# Mutating a nanobody against a YCII-related domain-containing protein

Target, a YCII-related domain-containing protein from an Actinomycetes bacterium: MRDAKTVALVLRGHAWRDELTMREQAEIGGHLGLMVRLSREGVIEAAGPFSLPDERLEGDALGFILFADADLETATQALEDDPARAAGTVAYKVLPWYR

Starting nanobody binder, numbered sequentially: QVQLVESGGGLVQAGGSLRLSCAASGRIYSTDVMGWFRQAPGKEREFVAVVVDSGRYTDYAHSVKGRFTISRDNAKNTVYLQMNSLKPEDTAVYYCAVLGFGYRGFQPAYWGQGTQVTVSS

Folding the sequences together gives this model.
């Protein structure tokens, strides 16, 4: 079958505040809480930011998520409950990653 | 860079309560992920509880949900585990941890030395 993993890029959303650091953004704690839960459930294999918590975002991408076994639709559904997404702080781009 | 010291363990009868504390030294942020793990003799270390923010986001192992409560005091740089309705199967060394961003998801980056909890029947 297809030799691909699902990844998500975590991108600045429409409500992202450029004058604030990563840790100061609205609902970023909720985003981290979701990442912890999905990691414990084995839904995500790896996740990490491109910047440290006390830095400001340079560019559009905050970080990435590598899913363990989810297809694109399942991964998208897993991310729907992110409070930071609901607040507009982050946006997701879910992509196949062919190895 | 971060040191974690657990305290509050001891011997308690089944049905009793204990409160564990984990004092952190070094830089800890409110958005850092902190948690408790435990290891019973002959078993692998297992997840117990996790807290993010000042306590806004928590999660628990199924076996302790409803009996244990994790909390956090950022001003004291301390995480707590309130353990109620203790059972003999809760007997273990309890470890505090900071979970860091790593190559393999949210995994413990720093561990404490552990505190023994023994629950007698």

All structures and effects on binding here are computed, based on how a prediction model scores the interface, and none is measured.

1. The starting design is the first reference, and F106R changes a CDR3 residue that rests against target V36 and hydrogen-bonds to S39 through its backbone. The mutation is predicted to destabilize the complex severely. No reliable binding pose emerges, probably because a charged side chain suits this hydrophobic helix surface poorly.

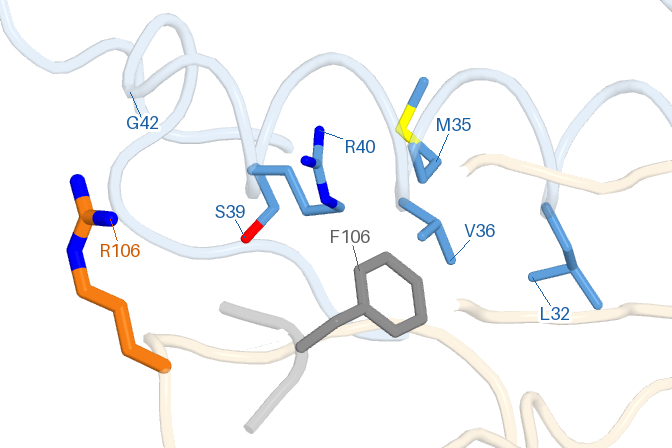
F106R near target M35, V36, S39 and R40, with the old side chain gray, the new one orange and target residues blue. The close-ups each come from a single predicted structure, whose polar contacts are dashed; the discussion ignores those that don't recur across predictions.

2. Y57L/D59W alters two CDR2 residues: Y57 lies against target G33, and D59 forms a salt bridge with target R40. Predicted affinity is far lower, and the model cannot place the binder with confidence. Losing either the ring or the charge pair could be responsible.

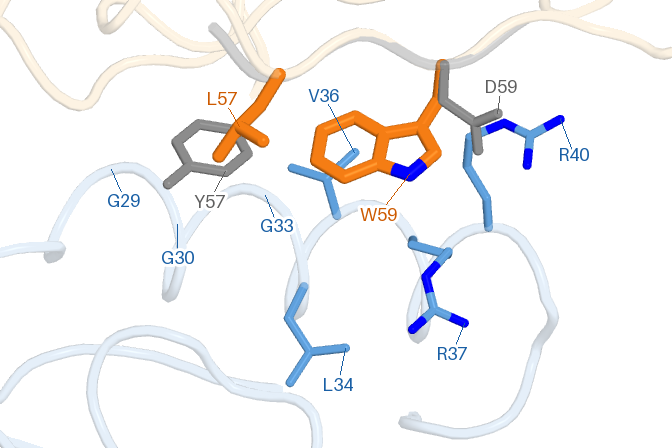
Y57L/D59W near target G33, V36 and R40.

3. This step tests Y57L alone, replacing the ring over target G33. The variant is inferior by the score, and its pose is uncertain. A flat ring may cover a helix glycine better than branched leucine does. The larger drop in step 2 suggests that D59W adds a cost of its own.

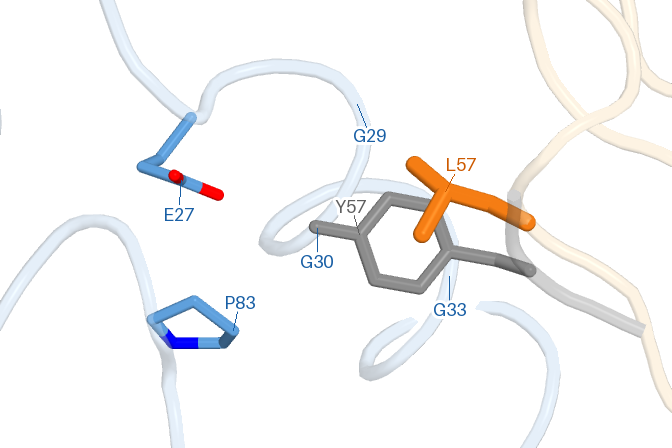
Y57L near target G29, G30 and G33.

4. G102K adds a long, charged side chain where CDR3 only grazes target A47. Predicted affinity is essentially unchanged, so the reference stays. Lysine makes the same marginal contact and probably points into solvent.

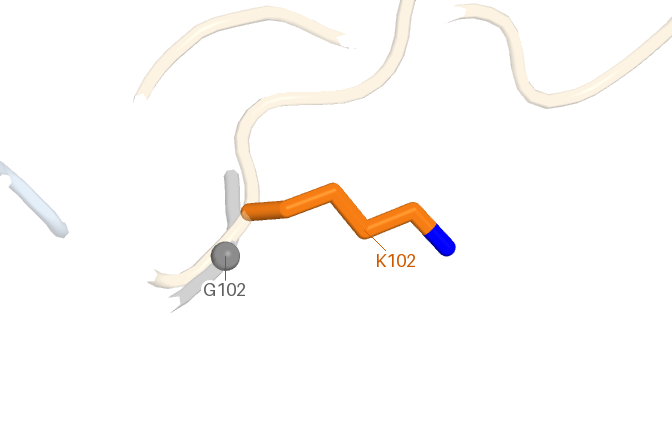
G102K, with no target residue near enough to draw.

5. In CDR2, R56Y replaces the salt-bridge partner of target E27. The score puts the variant level with the reference, and it is not kept. Tyrosine hydrogen-bonds to E27 and lies over target G29 and G30, which apparently offsets the lost charge pair.

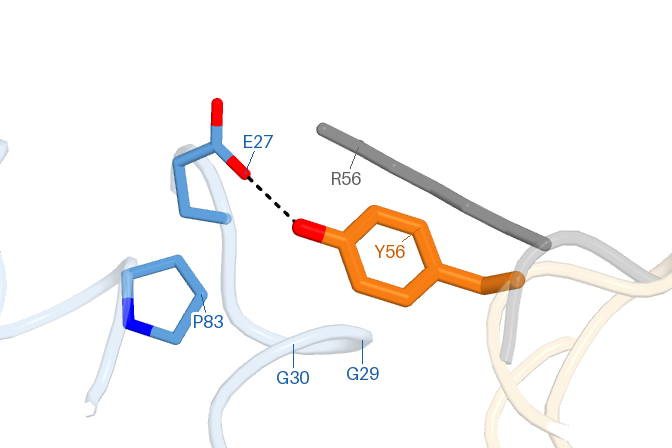
R56Y with target E27, G29 and G30.

6. R27L removes a CDR1 arginine that pairs with target D54. Predicted stability holds about steady, and R27 is retained. Leucine merely brushes target R23, so the original salt bridge seems to contribute little.

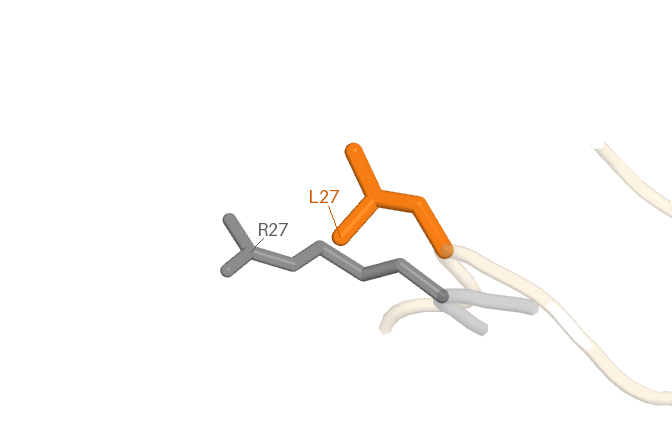
R27L, with no target residue close enough to show.

7. V33Y/G102M enlarges binder V33, which contacts target V36, and G102, which skims target A47. The pair is predicted to destabilize the complex greatly, leaving no dependable pose. Because position 102 tolerates lysine, crowding by Y33 is the likelier cause, though neither mutation is tested alone.

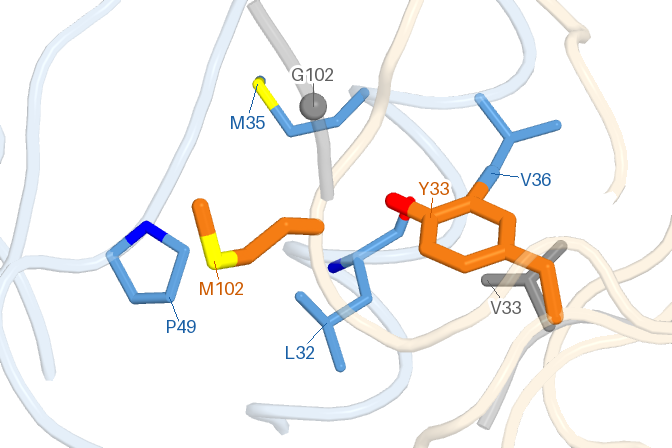
V33Y/G102M near target L32, M35, V36 and P49.

8. Y103L/F106I replaces two CDR3 rings, one lightly touching target A46 and the other engaging V36 and S39. The variant is superior by the score and becomes the reference. I106 keeps the backbone hydrogen bond and fits against both V36 and S39, while L103 stays peripheral. Binder V52 trades target G29 for L32 and V36, and R56 reaches G30. Smaller hydrophobic side chains may let the binder settle against the helix, but the credit cannot be divided between them.

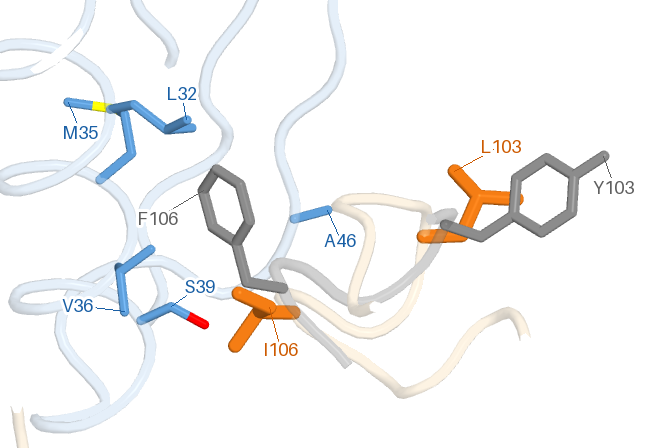
Y103L/F106I with target V36, S39 and A46.

9. G102P changes a residue whose backbone, in the new reference, hydrogen-bonds to that of target A47. Predicted affinity is lower. Proline only skims A47 and G48, and despite some new contacts nearby, the salt bridge from binder D32 to target R23 also disappears. Proline is rigid and lacks an amide hydrogen, so it probably cannot pair with the strand as glycine does.

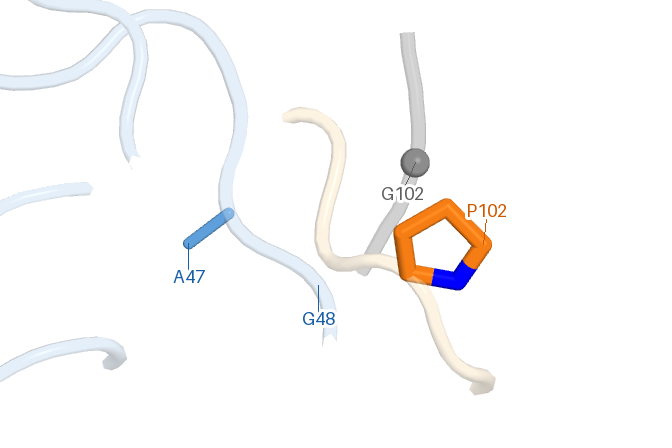
G102P beside target A47 and G48.

10. L103G strips away a side chain that makes only faint contact with target E45 and A46. This is predicted to destabilize the complex. Glycine still brushes A46, but binder V52 loses target G33 and V36, and R56 loses G30. The local contacts do not explain the drop; a more flexible CDR3 might.

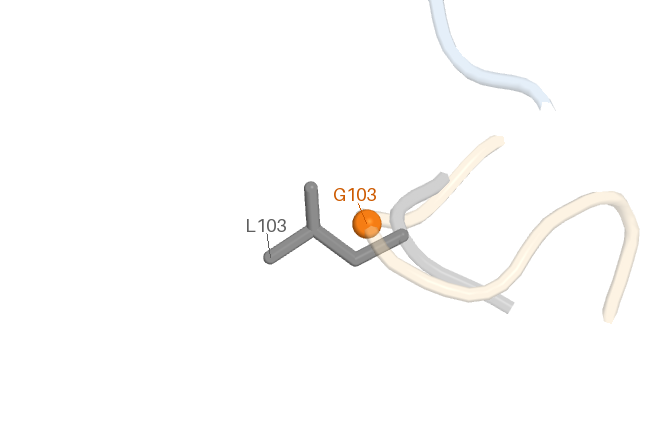
L103G, with no target residue within drawing range.

11. F101Y adds a hydroxyl to a CDR3 ring nestled among target L32, M35, V36 and A47. By the score, the variant is inferior. Tyrosine hydrogen-bonds to target H31 and reaches G48 and P49, but leaves V36, as does binder V52. The new bond may not repay the cost of putting a hydroxyl in a largely nonpolar site.

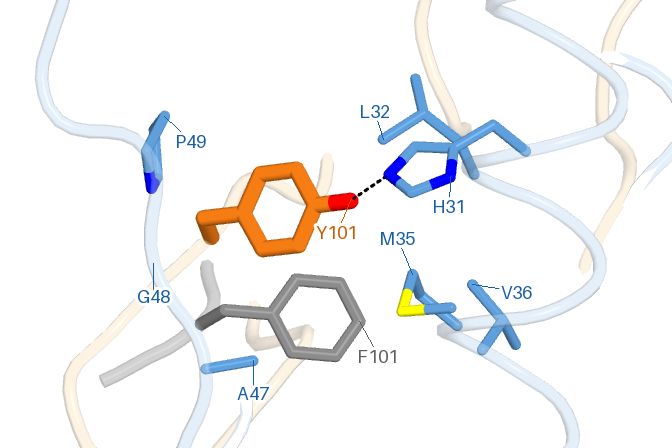
F101Y with target H31, L32, M35 and A47.

12. D59N/F101Y combines the same ring change with neutralizing the aspartate that pairs with target R40. Predicted affinity falls sharply, and no trustworthy pose is found. The drop exceeds that of F101Y alone, suggesting that the charge on binder D59 matters.

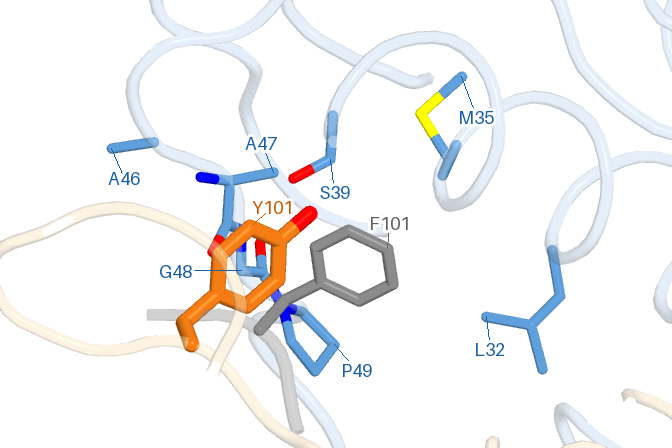
The F101Y site of D59N/F101Y, near target L32, M35 and A47.

13. R104G removes a CDR3 side chain from a residue that hardly contacts target E45. The mutation is predicted to stabilize the complex, and this variant is now the reference. G104 takes over the backbone hydrogen bond to E45 from binder G105, and I106 gains target M35. Glycine probably lets the loop bend into a better fit along the strand.

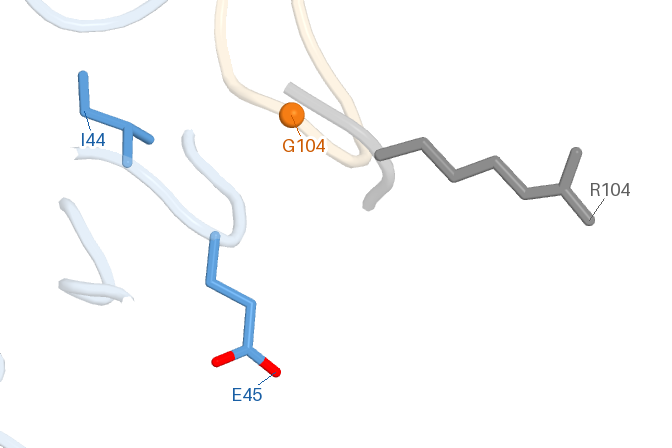
R104G beside target I44 and E45.

14. D32G/F101L changes the CDR1 partner of target R23 and the ring that now covers target L32, M35, A47, G48 and P49. The result is far inferior by the score. The salt bridge is gone, and leucine reaches only M35 and A47. Both losses plausibly matter, but their shares are unknown.

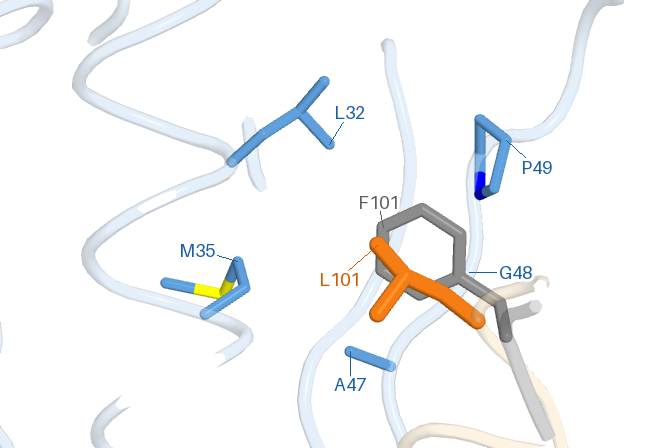
The F101L site of D32G/F101L, with target L32, M35 and A47.

15. F101Y/I106P alters that same ring along with I106, which contacts target M35 and V36 and hydrogen-bonds to S39. Predicted affinity is much lower, with no convincing pose. F101Y is already unfavorable on an earlier reference, and proline may further disrupt the backbone bond to S39.

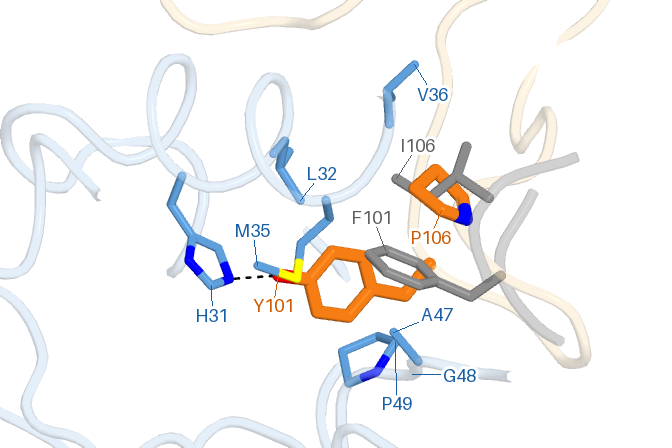
F101Y/I106P near target L32, M35 and V36.

16. G105T adds a branched side chain where CDR3 passes lightly over target S39 and I44 through A47. A large destabilization of the complex is predicted. Threonine grazes only S39 and E45, while binder G102 loses its bond to A47, F101 loses G48 and I106 loses M35. The loop likely needs glycine's small size or backbone freedom here.

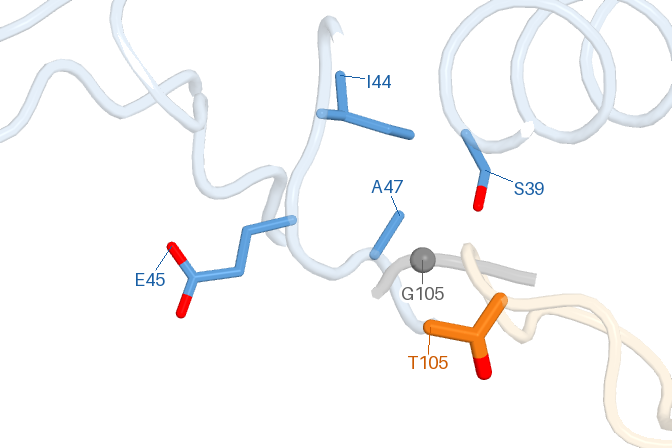
G105T with target S39, I44, E45 and A47.

17. V50E/L103A mutates a CDR2 valine resting on target V36 and the leucine near target E45 and A46. The variant scores as greatly inferior. E50 keeps V36 and forms a salt bridge with target R40, but A103 has no lasting contact, and binder V52, Y57 and F101 lose target L32, G33 and M35, respectively. A charge at this hydrophobic patch may cost more than the bridge returns, although trimming L103 could also contribute, as in step 10.

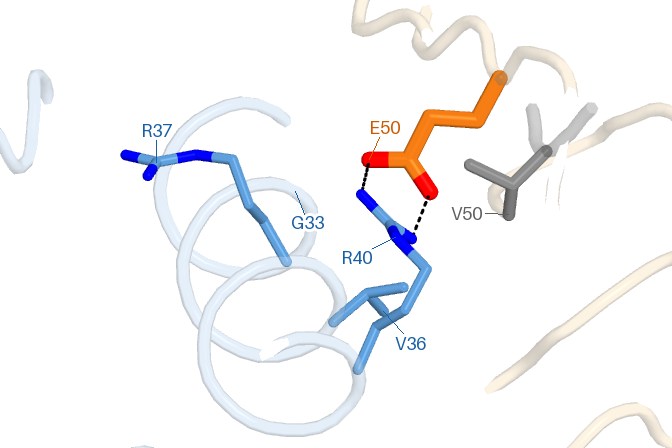
The V50E site of V50E/L103A, with target V36 and R40.

18. F101W enlarges the ring lying over target L32, M35, A47, G48 and P49. Predicted affinity is higher, making this the reference. Tryptophan contacts the same residues, and binder G104 gains a backbone hydrogen bond to target S39. Its broader ring probably fills the site more fully, without tyrosine's hydroxyl.

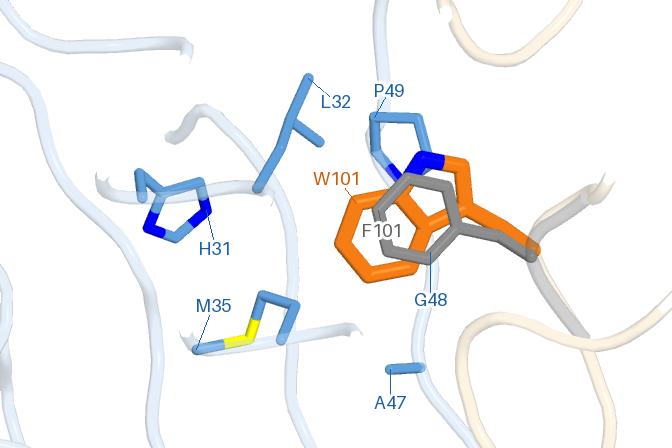
F101W with target L32, M35, A47, G48 and P49.

The best design carries F101W/Y103L/R104G/F106I, has a confidently modelled interface and is far superior to the start by the score: QVQLVESGGGLVQAGGSLRLSCAASGRIYSTDVMGWFRQAPGKEREFVAVVVDSGRYTDYAHSVKGRFTISRDNAKNTVYLQMNSLKPEDTAVYYCAVLGWGLGGIQPAYWGQGTQVTVSS

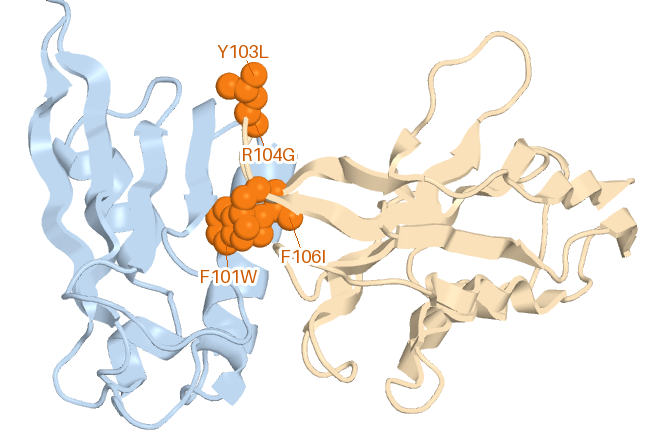
The final complex, with the target pale blue, the binder pale orange and the mutated side chains as orange spheres.

For this target, the predictions favor hydrophobic cover of the helix at L32, M35 and V36, together with backbone pairing to the neighboring strand at E45 and A47. On the binder, that means a large aromatic residue at 101, best as tryptophan, a hydrophobic one such as isoleucine at 106, and compact valines at 33, 50 and 52. Glycines at 102, 104 and 105 appear to let CDR3 follow the strand, with leucine retained at 103.

Around this core, the predictions favor keeping binder Y57 and the aspartates D32 and D59, which pair with target R23 and R40. Binder positions 27 and 56 appear more forgiving. They argue against charges at the hydrophobic patch, tyrosine at 101, proline at 102, glycine at 103 and added bulk at 105, even when a mutation brings a new hydrogen bond or salt bridge.